# Mutations in a designed minibinder for a Pseudomonas protein

The target is a DUF1311 domain-containing protein from Pseudomonas.

Target sequence: MMALSGFTNERIPIVYRKASLILCLSCLPFLSQAADYDIKKYCAKVSESVGGSAQIELGCRDLEADAKAEIPAKNASPKILKYCDQVAKSVGGSYQILGGCIDQELEAQAQLDK

Starting binder sequence: MSKKKKKKIKKLLKEFLELFEESFDEEEEDYDDALDAFFDKLSENLDDPSKDKFKFAFSFLFKREIRLIKDGKIDKETGFEFIYAQFIAFLN

Here is the predicted structure of the unmutated complex.
Amino acid sequence: MMALSGFTNERIPIVYRKASLILCLSCLPFLSQAADYDIKKYCAKVSESVGGSAQIELGCRDLEADAKAEIPAKNASPKILKYCDQVAKSVGGSYQILGGCIDQELEAQAQLDK
Amino acid sequence: MSKKKKKKIKKLLKEFLELFEESFDEEEEDYDDALDAFFDKLSENLDDPSKDKFKFAFSFLFKREIRLIKDGKIDKETGFEFIYAQFIAFLN
């Protein structure tokens, strides 16, 4: 199937290079600004707020890691990601708050689409 | 923020979480009214309007933690403990 298109454009290295460069530029700005919160710092602050607790700190880290892992599958638009990143950063950056914000924005968007 | 105001805010938060725990099995859609009532009381006790900036962050955290409890992913006592600890961290 693809063999027919290949032989008319002998050694399409120039086309491949230009197409590959364009595709890379199109993808990088879209995803390069993903959240990069410091889970250890956030959860240390949470533990310290109640007098220091290893159980709270460890549990906080687990919940943050779980929330972080869930973010890509939510498929949030760049607009929702930007807004929810601002909300999460207002308290020092938390993936639980980021994830919760995205969920609520997606629910609200779904209601608006009805 | 004064030490007296921080203590009153902690009391309001504990009262809110205790009342919410009593009605834990209510529908999730009703959380917005309860959260709004809580933040209205909280605002009466704040001199600094910047504390209202945490309303959205806490609301999103609260709804997520409650969903985790209802889905059986964390137990109720642990979930409410995390809500309290994270809110107190926002005050500092």
């Amino acid at each position: 199937m693809m063999a027919l298109s290949g032989f008319t454009n002998e050694r399409i290295p120039i086309v491949y290079r230009k197409a590959s460069l364009i595709l890379c530029l199109s993808c990088l700005p879209f995803l390069s600004q993903a959240a990069d919160y410091d889970i250890k710092k956030y959860c240390a602050k949470v533990s310290e707020s109640v007098g220091g607790s290893a159980q709270i700190e460890l549990g906080c880290r687990d919940l943050e890691a779980d929330a972080k892992a869930e973010i890509p599958a939510k498929n949030a638009s760049p607009k929702i990601l930007k807004y929810c990143d601002q909300v999460a950063k207002s308290v020092g950056g938390s993936y639980q708050i980021l994830g919760g914000c995205i969920d609520q924005e997606l629910e609200a968007q779904a209601q608006l689409d009805k | 923020m004064s030490k007296k105001k921080k203590k009153k805010i902690k009391k309001l938060l504990k009262e809110f979480l205790e009342l919410f725990e009593e009605s834990f099995d209510e529908e999730e859609e009703d959380y917005d009214d309860a959260l709004d009532a809580f933040f209205d009381k909280l605002s009466e006790n704040l001199d600094d309007p910047s504390k209202d900036k945490f309303k959205f962050a806490f609301s999103f955290l609260f709804k997520r933690e409650i969903r985790l409890i209802k889905d059986g992913k964390i137990d109720k006592e642990t979930g409410f403990e995390f809500i309290y600890a994270q809110f107190i961290a926002f005050l500092n």

Everything below, structures and outcomes alike, is computed by a structural model: likely, but not verified by any measurement.

1. Does binding survive intact with methionine in place of Ile88 and glycine in place of Ala89, both on the binder's helix 4? Yes, and it is predicted to improve, so both mutations are carried forward. Ile88 rests on the target's Ser49; Met88 makes only light contact with Ser49 and Val50. Ala89 covers the target's Lys45 and Val46, whereas the backbone of Gly89 hydrogen-bonds to Ser49. Phe90 of the binder lets go of the target's Tyr42. Glycine's small size may suit this spot, but the contacts alone do not settle why the pair helps.

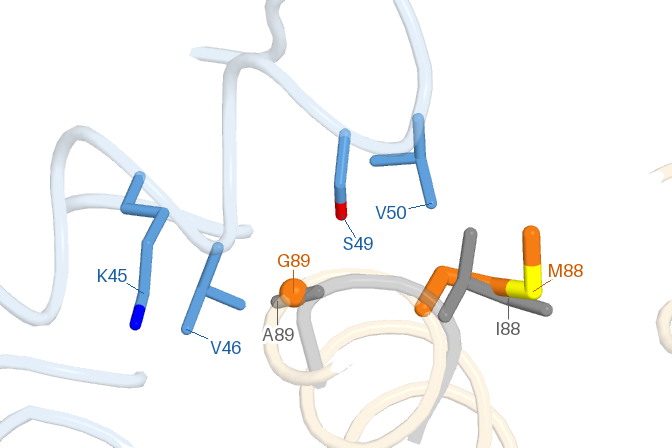
Glycine in place of Ala89 and methionine in place of Ile88, near the target's Lys45, Val46, Ser49 and Val50; the old side chains are gray, the new ones orange and the target's residues blue. Only one of the repeated predictions is pictured each time, with dashes for its possible hydrogen bonds; the text goes by what most predictions agree on, which may be fewer bonds.

2. Tell me if arginine in place of Glu65 on helix 3, together with phenylalanine in place of Ala85 on helix 4, compromises binding. Yes, the model expects binding to be badly compromised, and the best design so far stays as it is. Glu65 lightly touches the target's Leu63 and Gln96. Ala85 sits against Val50, and its backbone hydrogen-bonds to Ser49. The new complex cannot be placed with confidence, so there are no contacts to compare. Phenylalanine is far bulkier than alanine and may not fit against Val50, though the arginine could equally be at fault.

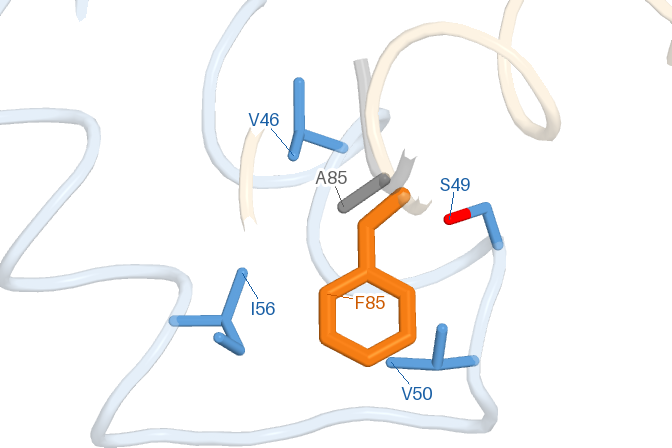
Phenylalanine in place of Ala85, near the target's Val46, Ser49, Val50 and Ile56.

3. If we introduced leucine in place of Lys53 and tyrosine in place of Lys63, both on helix 3, should we expect the binder to improve? No, expect a decline in predicted binding; the design is set aside. Lys53 lies against the target's Ser90, and Leu53 keeps that contact while adding Gln86. Tyr63 touches Gln104 as lightly as Lys63 does. Contact is therefore not what is lost. One possible reason is that leucine, greasy and uncharged, is a poorer neighbor than lysine for the polar Ser90 and Gln86.

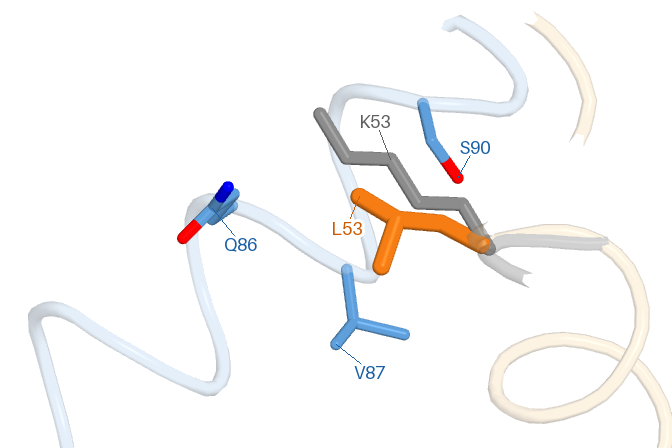
Leucine in place of Lys53, near the target's Gln86, Val87 and Ser90.

4. Would you expect leucine in place of Phe54 and arginine in place of Lys63, both on helix 3, to help this binder engage the target? No, the pair is predicted to hinder engagement, and neither mutation is kept. Phe54 packs against the target's Val91, but Leu54 holds no lasting contact with the target. Arg63 keeps both the positive charge and the light touch on Gln104. Elsewhere, Ala57 loses Ile97 while Phe90 regains Tyr42. Leucine is smaller than phenylalanine and has no ring, which may leave Val91 less well covered.

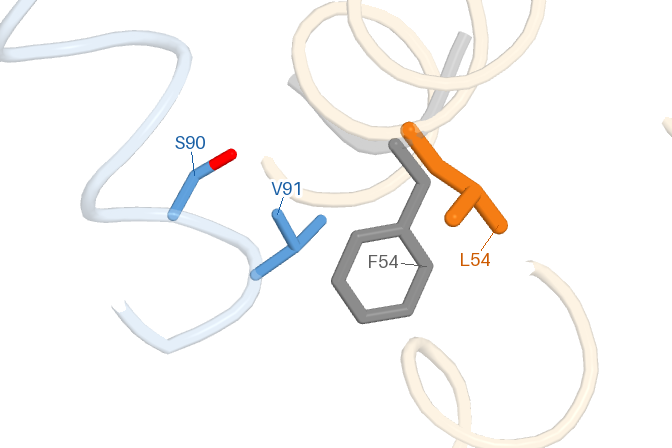
Leucine in place of Phe54, near the target's Ser90 and Val91.

5. For the variant with threonine in place of Lys53 and methionine in place of Ala57, both on helix 3, indicate the direction of any change in binding to the target. Downward: predicted binding deteriorates sharply, and the best design so far is unchanged. Thr53 loses the target's Ser90. Met57 still meets Val91 but no longer Ile97, which Ala57 reaches along with Val91. Phe56 gains contacts with Tyr83 and Val87, while Phe54 loses Val91. Methionine's extra bulk may be hard to accommodate at position 57, although the shorter threonine may also contribute.

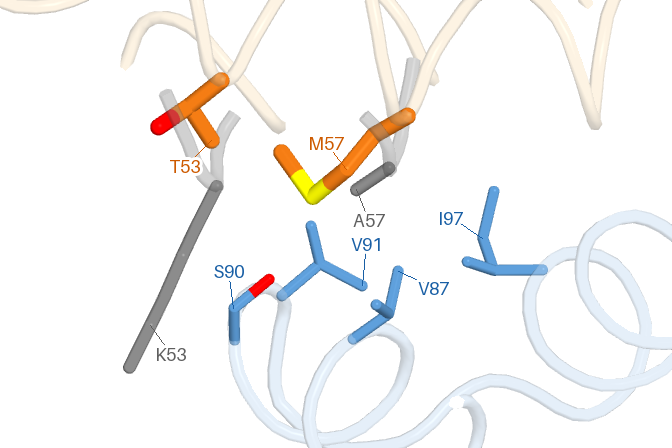
Methionine in place of Ala57 and threonine in place of Lys53, near the target's Val87, Ser90, Val91 and Ile97.

6. Do methionine in place of Leu61 and aspartate in place of Glu65, both on helix 3, undermine what the best design so far already does well against the target? Yes, by a wide margin in the prediction, so the design is dropped. Leu61 lightly touches the target's Gln96 and Ile97, and Glu65 does the same with Leu63 and Gln96. With both replaced, the model finds no trustworthy arrangement of the complex. Neither mutation alters charge, so side-chain size or shape is the likelier issue, but nothing here says at which position.

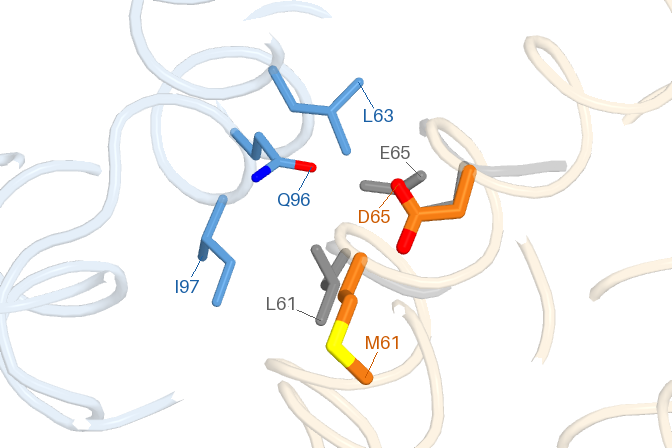
Methionine in place of Leu61 and aspartate in place of Glu65, near the target's Leu63, Gln96 and Ile97.

7. Does binding survive intact with tyrosine in place of Phe56 on helix 3 and alanine in place of Phe82 on helix 4? No, it is predicted to weaken greatly, and both mutations are left behind. Phe56 has only slight contact with the target's Tyr83 and Val87. Phe82 does more, covering Ile56, Gly59 and Leu63. The model cannot settle on a pose for the altered complex. Alanine is probably too small to cover what Phe82 covers, though the tyrosine arrives at the same time and cannot be cleared.

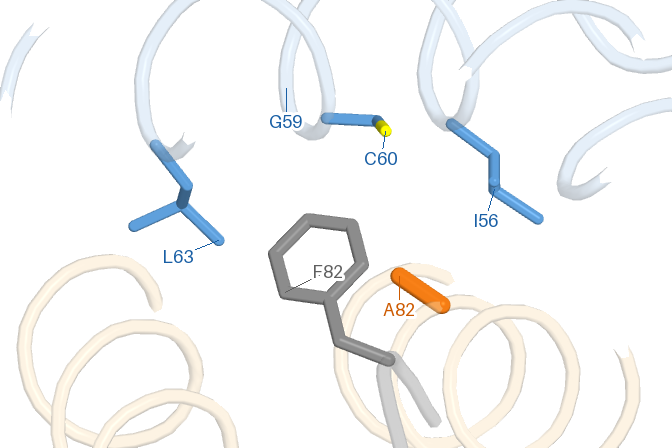
Alanine in place of Phe82, near the target's Ile56, Gly59, Cys60 and Leu63.

8. Tell me if leucine in place of Phe56 on helix 3, along with leucine in place of Ile74 in a loop, compromises binding. It doesn't: predicted binding is about the same, and with no gain the best design so far stands. Leu56 touches the target's Tyr83 and Val87 as lightly as Phe56 does, and Leu74 keeps the faint contact Ile74 has with Leu63. Both swaps exchange one greasy side chain for another at the edge of the interface, which probably explains how little changes.

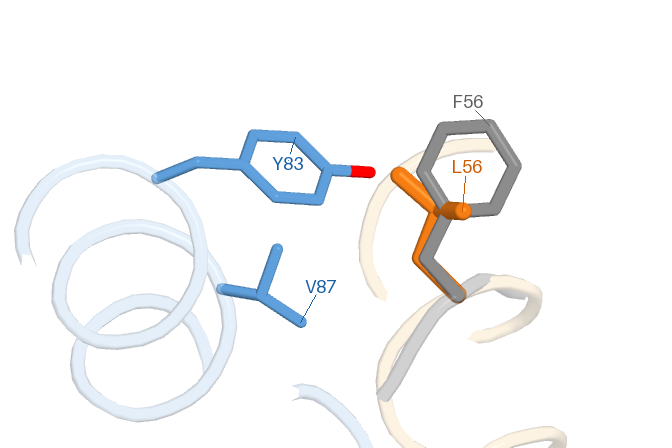
Leucine in place of Phe56, near the target's Tyr83 and Val87.

9. If we introduced leucine in place of Ala57 on helix 3 and leucine in place of Phe90 on helix 4, should we expect the binder to improve? No, expect a steep decline in predicted binding; the design is not adopted. Ala57 and Phe90 each meet the target's Val91 and Ile97. Leu57 keeps only Ile97, and Leu90 keeps only Val91. Around them, Phe54 loses Val91 and Phe60 loses Val87, while Phe56 gains Val87, Met88 gains Val50, and Lys53 exchanges its packing on Ser90 for a hydrogen bond. Added bulk at position 57 may disturb the neighboring contacts, but the loss of the ring at position 90 may matter too.

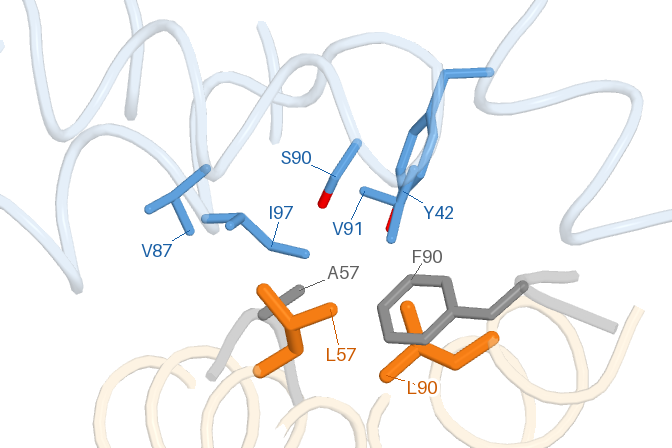
Leucine in place of Ala57 and of Phe90, near the target's Tyr42, Val87, Ser90, Val91 and Ile97.

10. Would you expect phenylalanine in place of Leu61 and isoleucine in place of Glu65, both on helix 3, to help this binder engage the target? No, they are predicted to hinder it severely, and the best design so far is retained. Phe61 actually presses more firmly on the target's Gln96 and Ile97 than Leu61 does, and Ile65 keeps Glu65's light touch on Leu63 and Gln96. The losses lie elsewhere: Phe54 leaves Val91, and Gln86 gives up both Val46 and its hydrogen bond to Gln96. The larger ring at position 61 may gain its contact at its neighbors' expense.

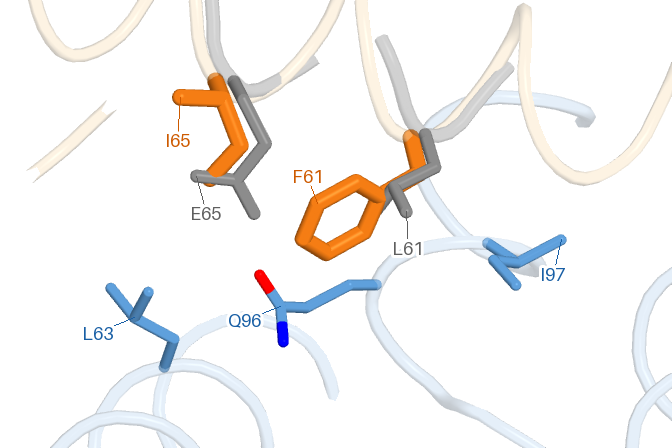
Phenylalanine in place of Leu61 and isoleucine in place of Glu65, near the target's Leu63, Gln96 and Ile97.

11. For the variant with lysine in place of Glu65 on helix 3 and glutamine in place of Phe82 on helix 4, indicate the direction of any change in binding to the target. Upward: predicted binding improves, and this becomes the best design so far. Lys65 hydrogen-bonds to the target's Gln96, which Glu65 only brushes. Phe82 packs on Ile56, Gly59 and Leu63; the side chain of Gln82 stays on Leu63 and hydrogen-bonds to the backbone of Ile56 and Cys60. Arg67 also gains a salt bridge with Asp103, Arg64 reaches Gly100 and Met88 reaches Val50, while Gln86 loses its hydrogen bond to Gln96. Polar side chains that can bond where the old ones did not may account for the gain, shared in unknown proportion.

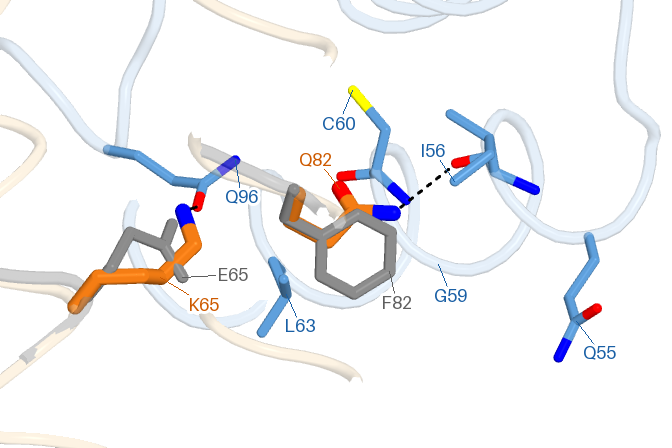
Glutamine in place of Phe82 and lysine in place of Glu65, near the target's Gln55, Ile56, Gly59, Cys60, Leu63 and Gln96.

12. Do glutamine in place of Ile9 on helix 1 and alanine in place of Gly89 on helix 4 undermine what the best design so far already does well against the target? Yes, the prediction is for weaker binding, and Gly89 stays. Position 9 has no lasting contact with the target before or after. Ala89 packs on Lys45 and Val46, and its backbone hydrogen-bonds to Ser49, as does that of Ala85; Gly89 has only light contact with Lys45 and Ser49. The tally of contacts rises while the prediction falls, so the contacts do not explain this result.

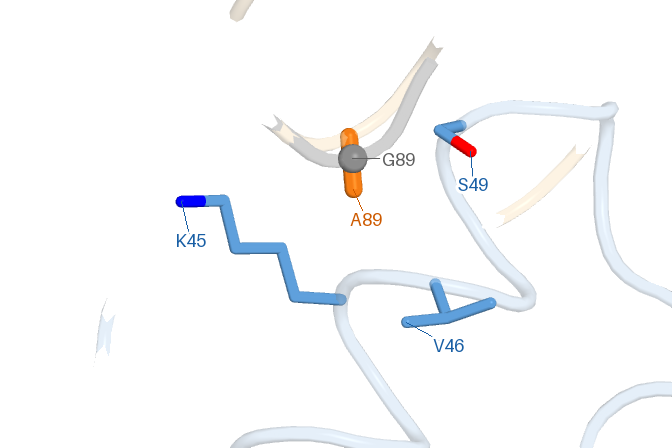
Alanine in place of Gly89, near the target's Lys45, Val46 and Ser49.

13. Does binding survive intact with proline in place of Phe54 on helix 3 and glutamine in place of Phe90 on helix 4? No, it is predicted to weaken, and neither mutation is taken up. Pro54 meets the target's Ser90 instead of Val91, and Gln90 keeps Val91 but loses Ile97. The backbones of Ala85 and Gly89 gain hydrogen bonds to Ser49, while Glu81 loses Ile56 and Met88 loses Val50. With both rings gone, the greasy Val91 and Ile97 are probably less well covered.

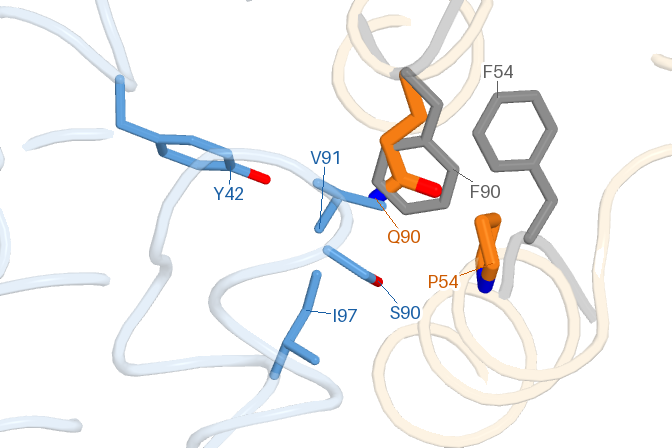
Glutamine in place of Phe90 and proline in place of Phe54, near the target's Tyr42, Ser90, Val91 and Ile97.

14. Tell me if isoleucine in place of Phe54 and valine in place of Ala57, both on helix 3, compromises binding. Yes, predicted binding is compromised, and the design goes no further. Ile54 loses its hold on the target's Val91, while Val57 still meets Val91 and Ile97. Lys63 leaves Gln104, Glu81 leaves Ile56, and Gln82 exchanges its hydrogen bond to the backbone of Cys60 for packing. Gln86 gains a hydrogen bond to Gln96, and Ala85's backbone gains one to Ser49. Isoleucine, smaller and without a ring, may be a poor stand-in for Phe54, though valine's part is not separated.

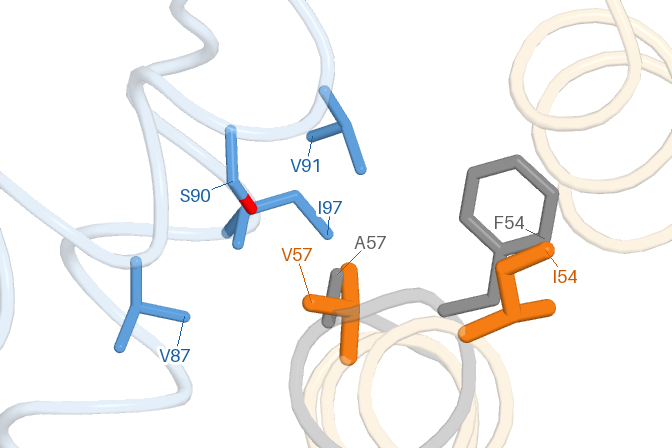
Valine in place of Ala57 and isoleucine in place of Phe54, near the target's Val87, Ser90, Val91 and Ile97.

15. If we introduced tyrosine in place of Lys53 and alanine in place of Leu61, both on helix 3, should we expect the binder to improve? No, expect a large drop in predicted binding; both are discarded. Tyr53 keeps the target's Ser90 and adds Val87, but Ala61 only grazes Ile97, where Leu61 packs. Phe54 loses Val91 and Gln86 loses Val46. New backbone hydrogen bonds from Ala85 and Gly89 to Ser49, and Gln82's packing on Gly59, do not make up for it. Alanine may simply be too small to cover Ile97.

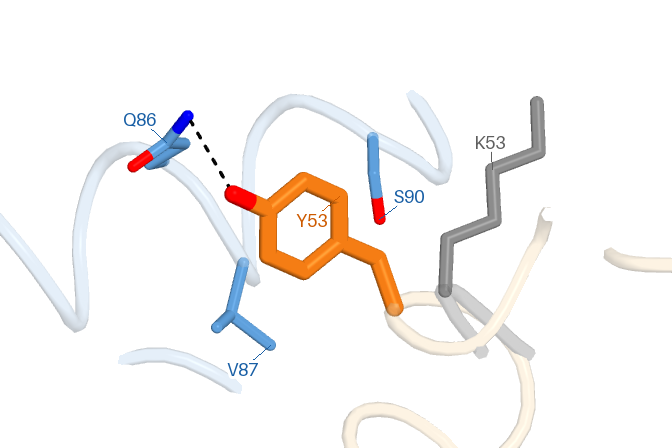
Tyrosine in place of Lys53, near the target's Gln86, Val87 and Ser90.

16. Would you expect glutamate in place of Lys14 on helix 1 and alanine in place of Phe60 on helix 3 to help this binder engage the target? No, predicted engagement seems essentially unaffected, and the best design so far remains. Position 14 has no lasting contact with the target in either form. Phe60 packs on Val87, Gly100, Cys101 and Gln104; Ala60 keeps only Gly100 and Cys101. Leu61 loses Ile97, but Ser59 and Lys63 now hydrogen-bond to Gln104, and Gln82 packs on Cys60. Those new polar contacts may offset the missing ring.

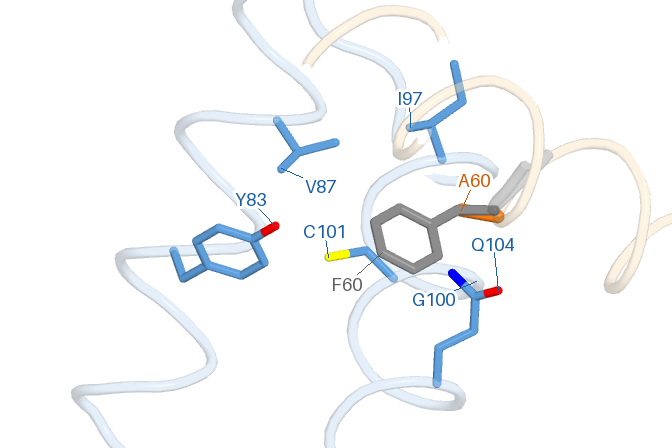
Alanine in place of Phe60, near the target's Tyr83, Val87, Ile97, Gly100, Cys101 and Gln104.

17. For the variant with lysine in place of Leu61 on helix 3 and phenylalanine in place of Tyr84 on helix 4, indicate the direction of any change in binding to the target. Downward: predicted binding falls far, and the design is rejected. Leu61 packs on the target's Ile97 and Tyr84 on Val50. After the change, the model offers no dependable pose, so the fate of these contacts is unknown. A charged lysine is an unlikely partner for greasy Ile97, but the lost hydroxyl of Tyr84 cannot be ruled out.

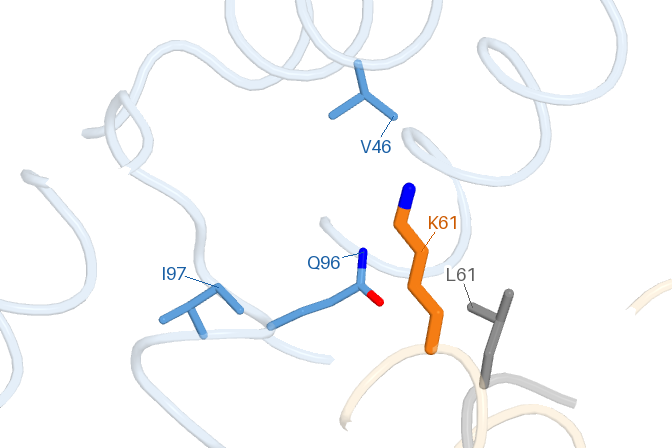
Lysine in place of Leu61, near the target's Val46, Gln96 and Ile97.

18. Do tyrosine in place of Arg64 on helix 3 and methionine in place of Phe90 on helix 4 undermine what the best design so far already does well against the target? No, the variant is predicted to keep pace, but it brings no gain and is not carried forward. Tyr64 stays on Gln96 and Gly100 but loses Ala67 and the salt bridge with Glu70. Met90 keeps Val91 and loses Ile97. Phe54 also leaves Val91, and Gln82 loses its bond to the backbone of Cys60. Arg64 sits near the target's like-charged Lys74, so removing that repulsion may help pay for the lost salt bridge.

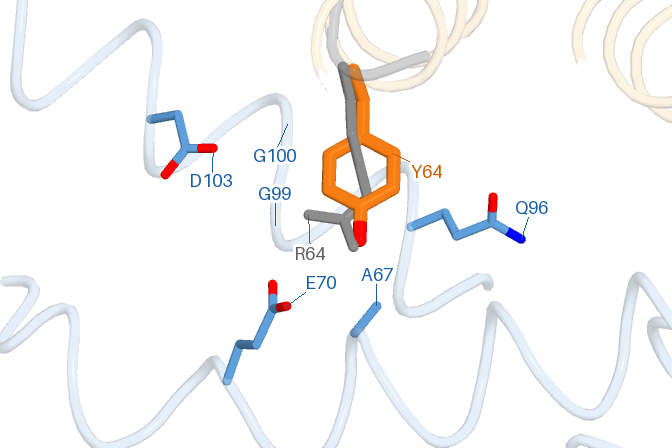
Tyrosine in place of Arg64, near the target's Ala67, Glu70, Gln96, Gly99, Gly100 and Asp103.

19. Does binding survive intact with isoleucine in place of Phe56 on helix 3 and phenylalanine in place of Gln86 on helix 4? No, it is predicted to weaken drastically, and the best design so far is kept. Ile56 packs on the target's Val87 but loses Tyr83. Gln86 hydrogen-bonds to Tyr42 and packs on Val46; Phe86 instead packs on Tyr42, Val91 and Ile97. Phe90 gains Tyr42, Leu61 gains Gln96 and Ala85's backbone bonds to Ser49, yet Phe54 loses Val91 and Gln82 loses both its backbone partners. Phenylalanine's side chain cannot form the hydrogen bond that glutamine does, which may be part of the cost.

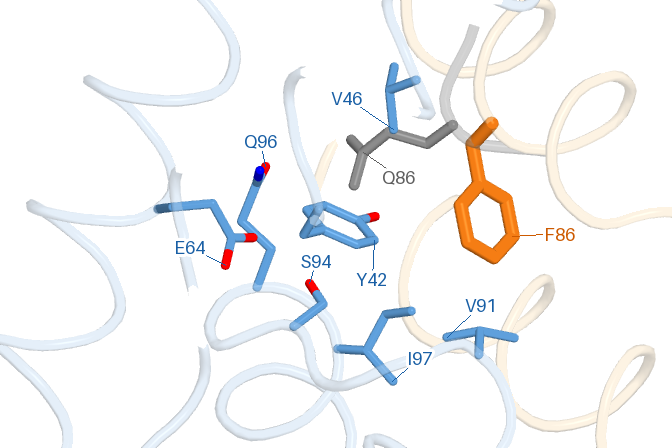
Phenylalanine in place of Gln86, near the target's Tyr42, Val46, Glu64, Val91, Ser94, Gln96 and Ile97.

The best design overall is the one from question 11. It carries Met88, Gly89, Lys65 and Gln82, and is predicted to bind far better than the starting design.

Final binder sequence: MSKKKKKKIKKLLKEFLELFEESFDEEEEDYDDALDAFFDKLSENLDDPSKDKFKFAFSFLFKRKIRLIKDGKIDKETGFEQIYAQFMGFLN

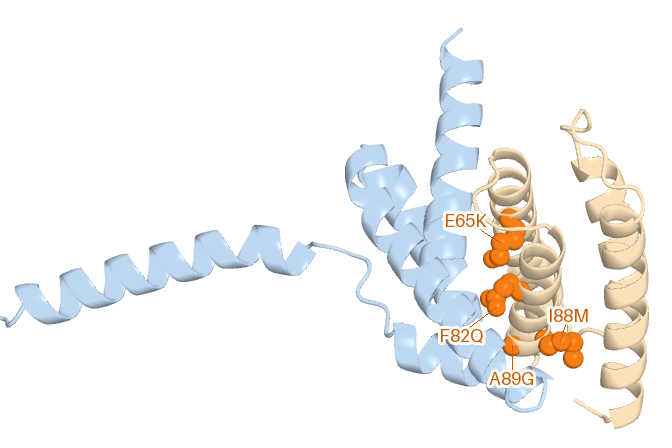
The whole final complex, with the target pale blue, the binder pale orange and the side chains that differ from the start shown as orange spheres.

What does this target want from a binder? The predictions favor two helices, 3 and 4, that match greasy side chains to its greasy surface and polar ones to its polar groups. Because mutations were always made in pairs, each lesson is a tendency, not a proof.

On helix 3, keep Leu61 against the target's Ile97: methionine, phenylalanine, alanine and lysine all come with large predicted losses. Keep position 57 small, since every larger side chain tried there accompanies a decline. An aromatic Phe54 beside Val91 looks preferable to leucine, isoleucine or proline, and Lys53 beside Ser90 to leucine, threonine or tyrosine. At position 65, lysine, which bonds to Gln96, is the only replacement found in an improved design.

On helix 4, glutamine at position 82 suits the exposed backbone of Ile56 and Cys60, whereas alanine there appears in a failed design. Keep Gln86 for Tyr42, and avoid phenylalanine at positions 85 and 86. Glycine at position 89 is favored over alanine, for reasons the contacts do not reveal. Position 90 calls for a greasy side chain against Val91: methionine is tolerated, while leucine and glutamine appear only in weaker designs.

Some positions are more forgiving. Phe60 can become alanine, Arg64 tyrosine and Phe56 leucine with little predicted change, at least with the partners tried. Above all, do not judge a mutation by its number of contacts: several designs gain contacts and are still predicted to bind less well.